# Changing a minibinder against a very-short-patch-repair endonuclease

Our target was the very-short-patch-repair endonuclease from Mucilaginibacter.

Target sequence: MPTIIEVCRELRQRETPAEKVLWYNLRNRKLFKHKFLRQYPIYVESAFGKKLYYILDFYCHKVRLVIEADGPIHQFKREYDKNREEVLIALGLRILRFDNLQILNETQKVLNTIKENLVV

Starting binder: RQYMAYPFDNGVSVLIRRDDDGVTYTVEVKNDRGSATFYIREDIPPTVRTLSRIAKEGERRFLELLRQ

This is the structural model for those sequences.
Amino acid sequence: MPTIIEVCRELRQRETPAEKVLWYNLRNRKLFKHKFLRQYPIYVESAFGKKLYYILDFYCHKVRLVIEADGPIHQFKREYDKNREEVLIALGLRILRFDNLQILNETQKVLNTIKENLVV
Amino acid sequence: RQYMAYPFDNGVSVLIRRDDDGVTYTVEVKNDRGSATFYIREDIPPTVRTLSRIAKEGERRFLELLRQ
């Protein structure tokens, strides 16, 4: 029976190149000794007798920081991002989004931005 | 990637991702006997209610497919 744990484990086997680069730099408390989790399920709502979870690319509980690695932004993706962001903000989370190409080509700049958000 | 999951009720789980076009959703549905992937177009804002409706439609199609 697939559980949310099994769903997230399967998603970790589908990592993109950008997610692989970011995880390598975040894992094992490498970034300011903060623990990040990947493909982390957060409970949002029950509907139709089912629990809805958003699956966060990377999450640091200590500072309530979510990091999402996205492909190119389109007009309709912007509206979707707004709704997802509003839900996550209502849960007390902060969100940083990076383009996959930015992660791959400007990795240190991305990590520096993340570091700035670990100091609250 | 921005995944959403409705983990099983009665052994069915639904995994949803919005595609790069912003209006098509890839909906993966599975149970212990099989899986299917559906592409569902929705061009209104993807509220939690809209996402829940998409998940239910994916479940419905999957169960219908299993009856064949």

Nobody measured binding here; every structure and outcome was a computed prediction.

## Around the target's Tyr54 and Tyr80

Let's begin with Met4 to Ala, in the binder's first strand, where methionine rested against target Leu52 and Tyr54. The calculation strongly disfavored it. No reliable binding pose emerged, perhaps because the starting interface could not spare that packing.

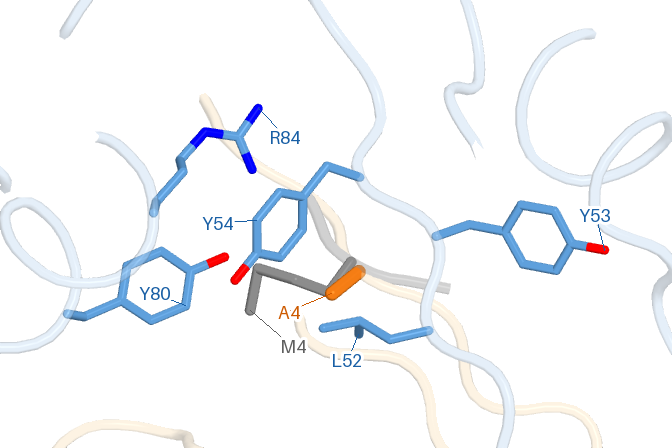
Met4 to Ala, with the old side chain in gray, the new in orange, and target residues including Leu52 and Tyr54 in blue. In every panel, a dashed line is a polar contact in that particular model; the text goes by what most predictions agree on, which may be fewer bonds.

Target Tyr54 also met Leu51 of the binder's helix. Leu51 to Ala was predicted to be very damaging relative to the baseline, our starting sequence. The binder's placement became uncertain, suggesting that alanine was too short to cover the ring.

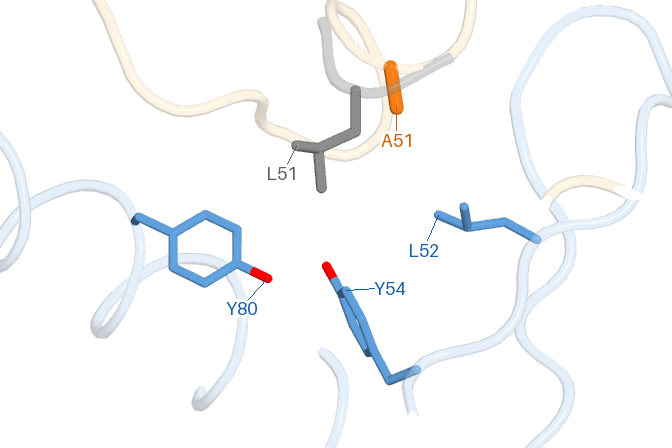
Leu51 to Ala beside target Leu52, Tyr54 and Tyr80.

Next came Thr47 to Tyr, at a binder loop position that only grazed target Asn83. This design was heavily disfavored. With no dependable structure, we can only guess that the ring was too bulky.

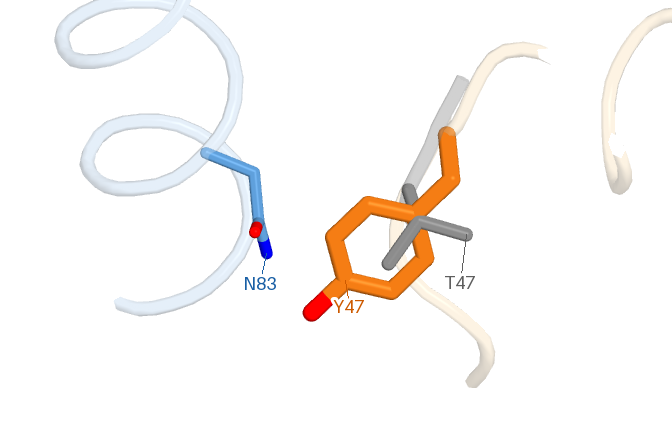
Thr47 to Tyr, overlaid on the baseline pose near target Asn83.

In the binder's second strand, Arg18 lay against target Tyr80 and formed a salt bridge with Asp81. For Arg18 to Glu, the prediction was severe damage. No convincing complex formed, plausibly because a negative charge now faced the aspartate.

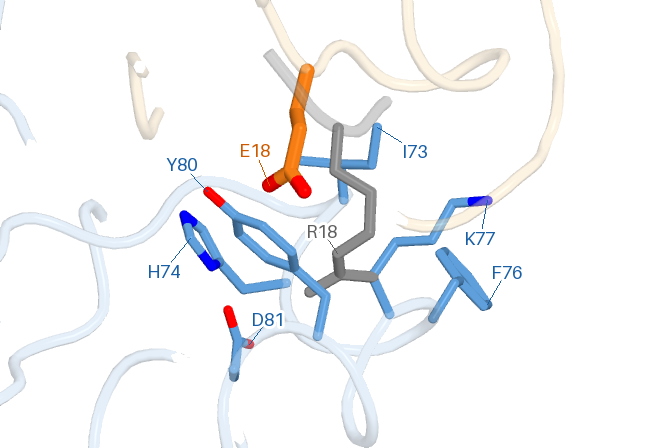
Arg18 to Glu near target Lys77, Tyr80 and Asp81.

Back on the helix, Leu51 to Phe replaced the leucine touching target Tyr54. It was predicted to be tolerated, and the baseline stood. Phenylalanine reached both Tyr54 and Tyr80, while binder Tyr3 lost a backbone hydrogen bond to target Arg84. Taken with the alanine result, this suggested a need for hydrophobic bulk, with some freedom of shape.

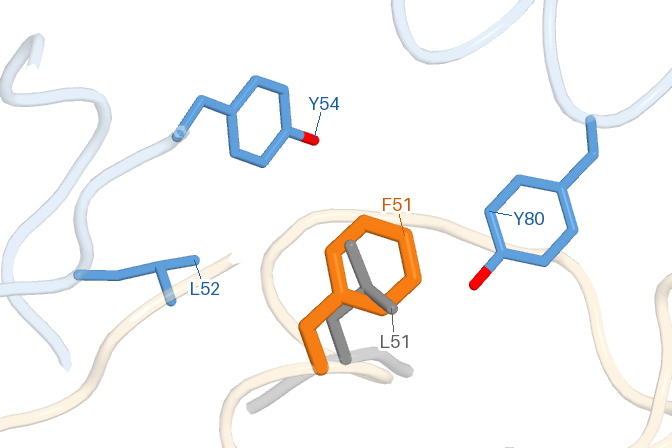
Leu51 to Phe with target Leu52, Tyr54 and Tyr80.

What about Arg18 to Gln, a neutral replacement for the partner of target Tyr80 and Asp81? The calculation disfavored it sharply and gave no trustworthy pose. Repulsion alone could not explain both results, so arginine's reach or positive charge probably mattered.

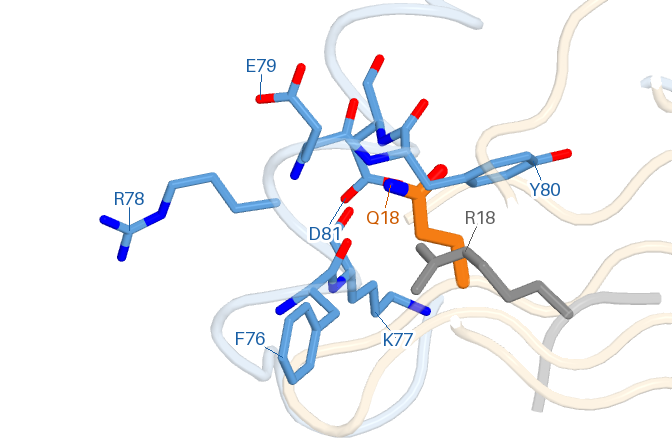
Arg18 to Gln, superimposed on the baseline pose by target Tyr80 and Asp81.

## Along the binder's strands and loops

Phe8 to Tyr added a hydroxyl to a first-strand ring that just brushed target Lys50. The change was predicted to be highly damaging. The pose was unresolved, and that faint original contact did not explain why.

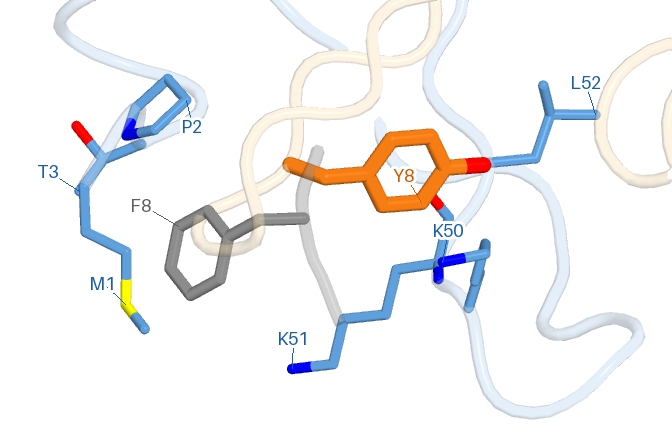
Phe8 to Tyr, placed on the baseline pose near target Lys50, Lys51 and Leu52.

Binder Ala5 paired its backbone with target Tyr53 and tucked against Ile55. Ala5 to Thr was strongly disfavored by the calculation. There was no reliable complex to inspect, but a branched, polar side chain may have crowded this hydrophobic spot.

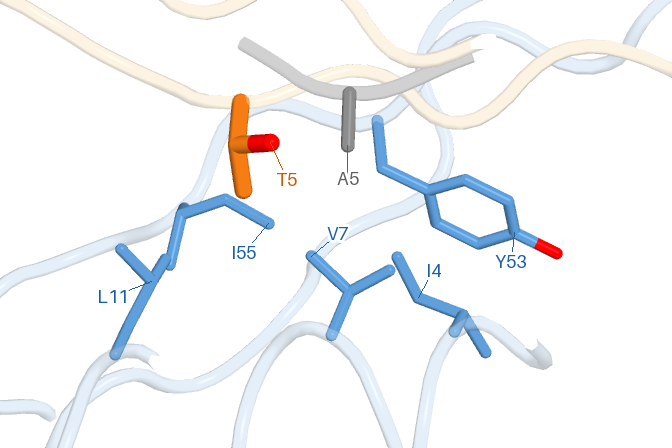
Ala5 to Thr, overlaid on the baseline pose beside target Tyr53 and Ile55.

Gly22 to Val altered a binder loop residue with no consistent target contact. Here the predicted damage was large. The binder found no settled position, and the contacts offered no explanation. Possibly the loop needed backbone angles that glycine adopts more easily than valine.

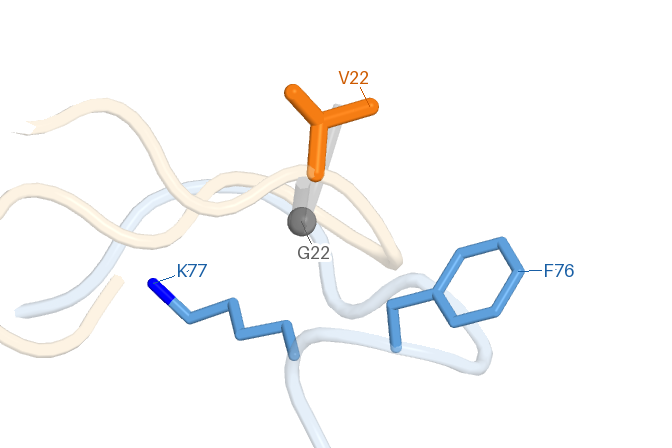
Gly22 to Val, set on the baseline pose near target Phe76 and Lys77.

Now consider Ser13 to Ile, in the second strand, where serine touched target Pro2. The calculation favored this design, and it became the baseline. Isoleucine kept Pro2 and reached target Val7, probably suiting these nonpolar neighbors better than a small hydroxyl-bearing residue. Elsewhere, binder Gln2 and Val48 gained contacts with target Glu68 and Ser46, respectively, while binder Tyr3 lost its backbone hydrogen bond to Arg84.

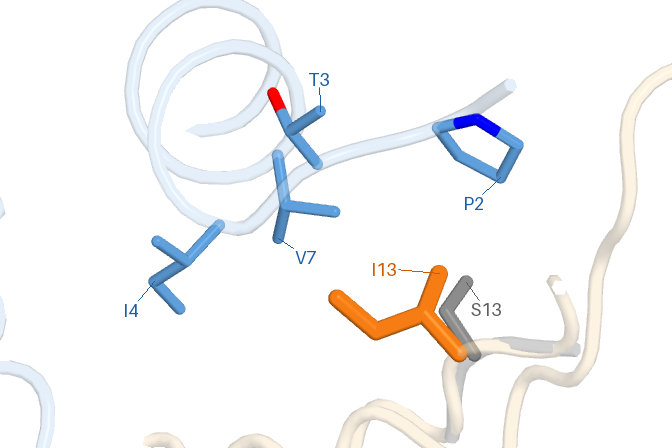
Ser13 to Ile beside target Pro2, Thr3, Ile4 and Val7.

On that baseline came Arg1 to Met. The arginine had hydrogen-bonded to the backbone of target Leu11 and Arg14, touched Thr16 and formed a salt bridge with Glu19, though it sat near Arg14's positive charge. The change was predicted to be neutral and was not kept. Methionine retained only the backbone's hydrogen bonds to target Glu19, Asp57 and Ala69, and binder Arg18 lost its salt bridge. At position 1, the backbone may have mattered most.

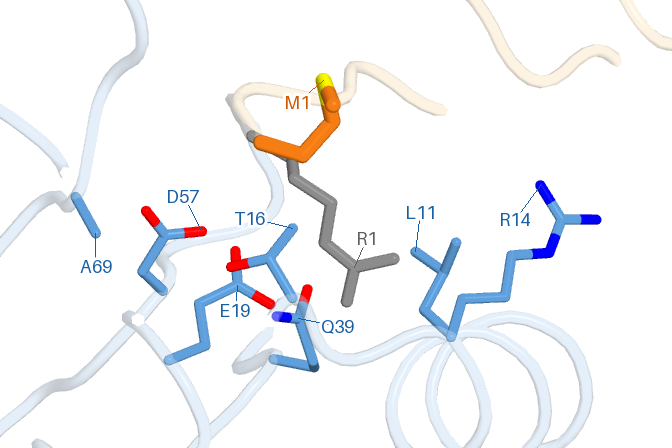
Arg1 to Met among target Arg14, Thr16, Glu19, Asp57 and Ala69.

Ile13 to Val trimmed one carbon from the side chain covering target Pro2 and Val7. The calculation disfavored it, so isoleucine stayed. Valine touched the same residues, but presumably filled the space less completely.

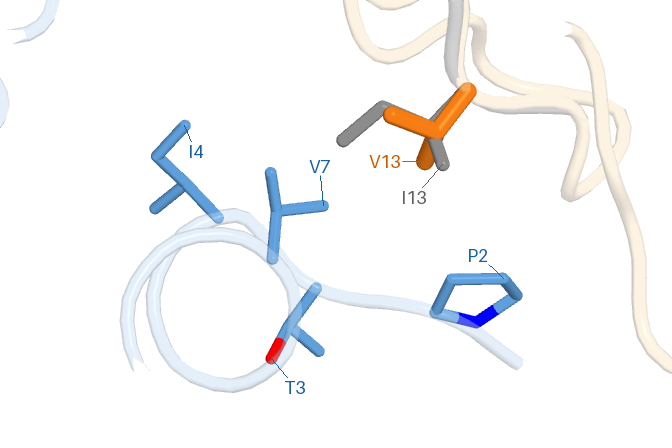
Ile13 to Val near target Pro2 and Val7.

## Beside the target's strand from Lys50 to Ile55

Met4 to Ala then came up again, now with Ile13 in place and the methionine leaning on target Tyr54. This time it was predicted to be advantageous, and it joined the baseline. Alanine only skimmed target Leu52 through Ile55. Binder Tyr6 gained contact with target Lys51, and binder Asp43 hydrogen-bonded to Tyr80, while binder Gln2 and Leu51 lost their packing on Glu68 and Tyr54. Perhaps Ile13 anchored the binder enough for a smaller residue to let it resettle. Notice that the same change had opposite effects in two backgrounds.

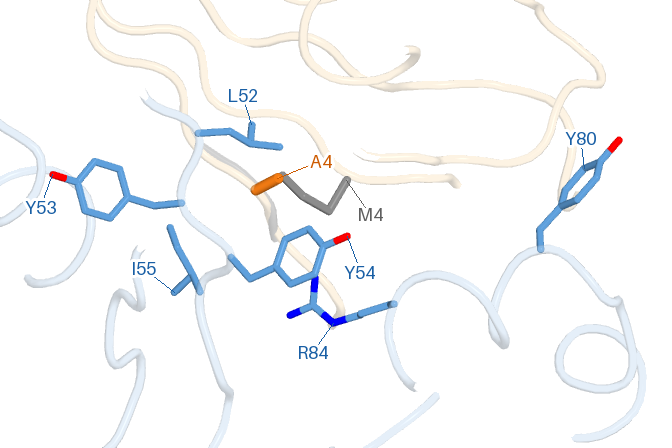
Met4 to Ala alongside target Leu52, Tyr53, Tyr54 and Ile55.

Further along the binder's strand, Pro7 sat against target Tyr53. Pro7 to Val was favored by the calculation and carried forward. Valine kept Tyr53, added target Ile4 and made a backbone hydrogen bond with Lys51. Binder Asp9 also paired with target Gly49, and Ala4 settled onto Tyr54, although the recent Tyr6 and Asp43 contacts disappeared, as did one between binder Leu51 and target Leu52. Proline lacks an amide hydrogen, so replacing it likely let the strand pairing extend.

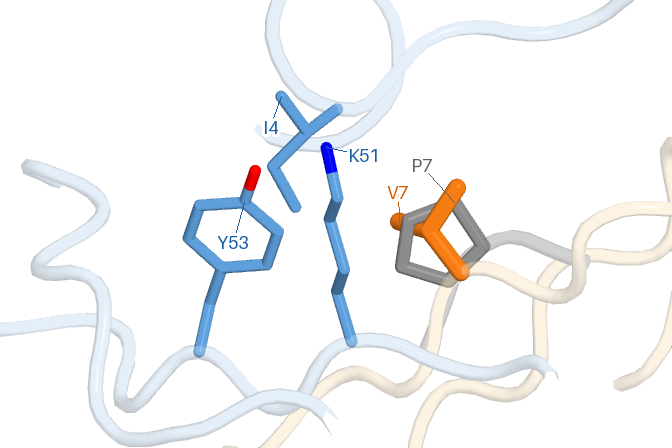
Pro7 to Val with target Ile4, Lys51 and Tyr53.

Next door, Phe8 to Ile replaced a ring that now lay on target Lys50. The calculation had no real preference, so phenylalanine remained. Isoleucine made the same contact, suggesting that aromaticity was dispensable, and binder Val48 gained a backbone hydrogen bond to target Asn83.

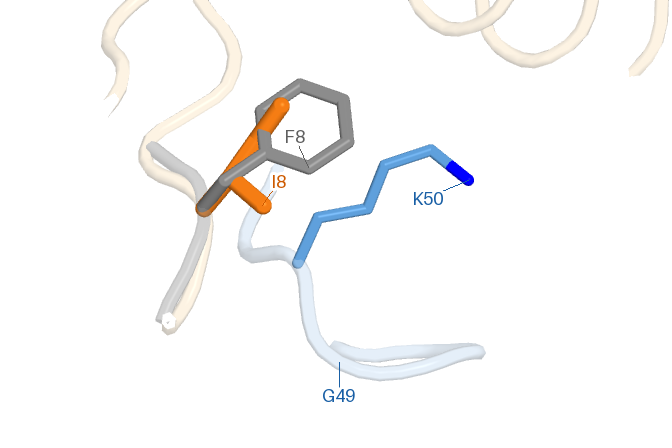
Phe8 to Ile next to target Gly49 and Lys50.

## Near the target's His74

Asp20 to Ala changed a binder loop residue that touched target Pro72 and made a backbone hydrogen bond to His74. It was predicted to be tolerated, leaving the baseline unchanged. Alanine had no lasting contact with the target, so those interactions probably contributed little.

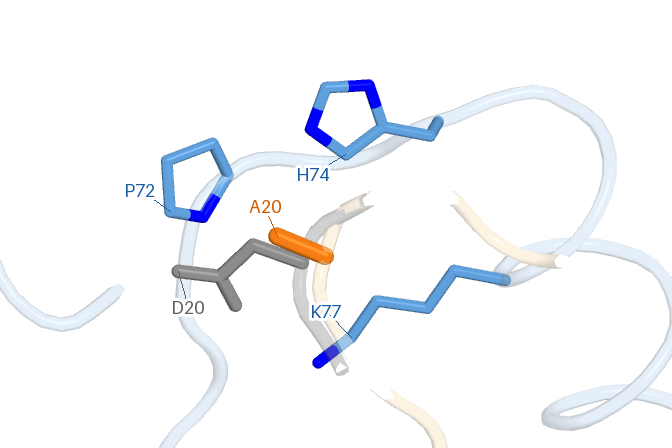
Asp20 to Ala near target Pro72, His74 and Lys77.

Gln2 to Lys put a charge where glutamine had hydrogen-bonded to target Asp81 and rested on Arg84. Neither favored nor disfavored, it was not adopted. Lysine formed a salt bridge with target Asp70 and touched Glu68, His74 and Arg84, but approached the positive Arg97. Binder Val48 gained a backbone hydrogen bond to target Asn83, and binder Arg1 lost one to Asp57. Gains and losses may have canceled.

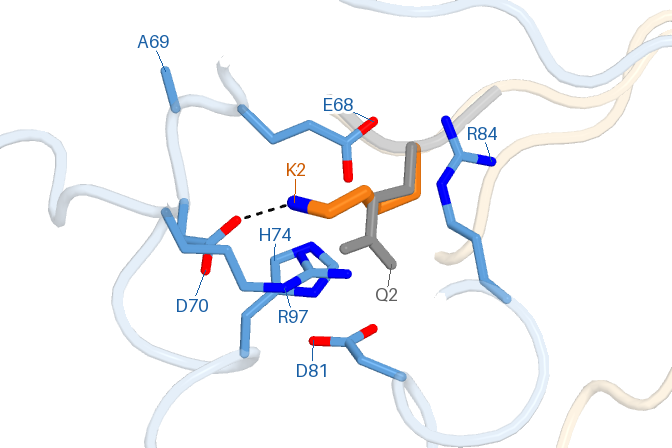
Gln2 to Lys among target Glu68, Asp70, His74, Asp81, Arg84 and Arg97.

## The interface as a whole

The best design combined Ser13 to Ile, Met4 to Ala and Pro7 to Val, and the calculation favored it greatly over the start.

Its sequence: RQYAAYVFDNGVIVLIRRDDDGVTYTVEVKNDRGSATFYIREDIPPTVRTLSRIAKEGERRFLELLRQ

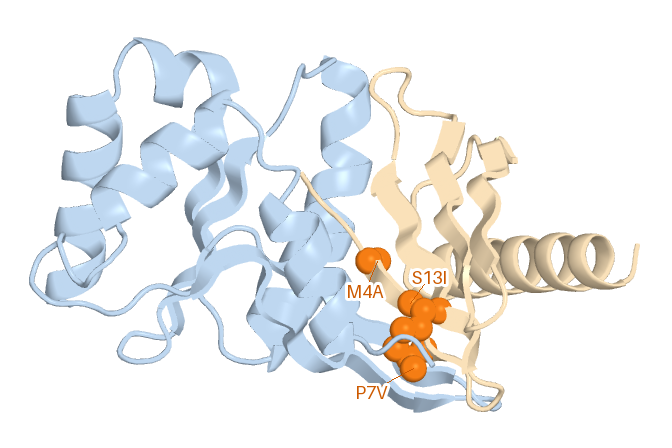
The final complex, with the target in pale blue, the binder in pale orange, and side chains that differ from the start as orange spheres.

So what did this target want? The predictions favored a binder strand whose backbone at positions 3, 5, 7 and 9 paired with target Ile55, Tyr53, Lys51 and Gly49, with a small alanine at 5 and valine rather than proline at 7. Around it, they favored isoleucine at 13 against target Pro2 and Val7, a large hydrophobic residue at 51 against Tyr54, and arginine at 18 beside Tyr80 and Asp81. Binder positions 1, 2 and 20 accepted the replacements tried, and 8 accepted isoleucine.

In the starting background, the predictions argued against alanine at 51, glutamate or glutamine at 18, threonine at 5, tyrosine at 8 or 47, and valine at 22. Keep that background in mind, because alanine at 4 was favored only once Ile13 was present.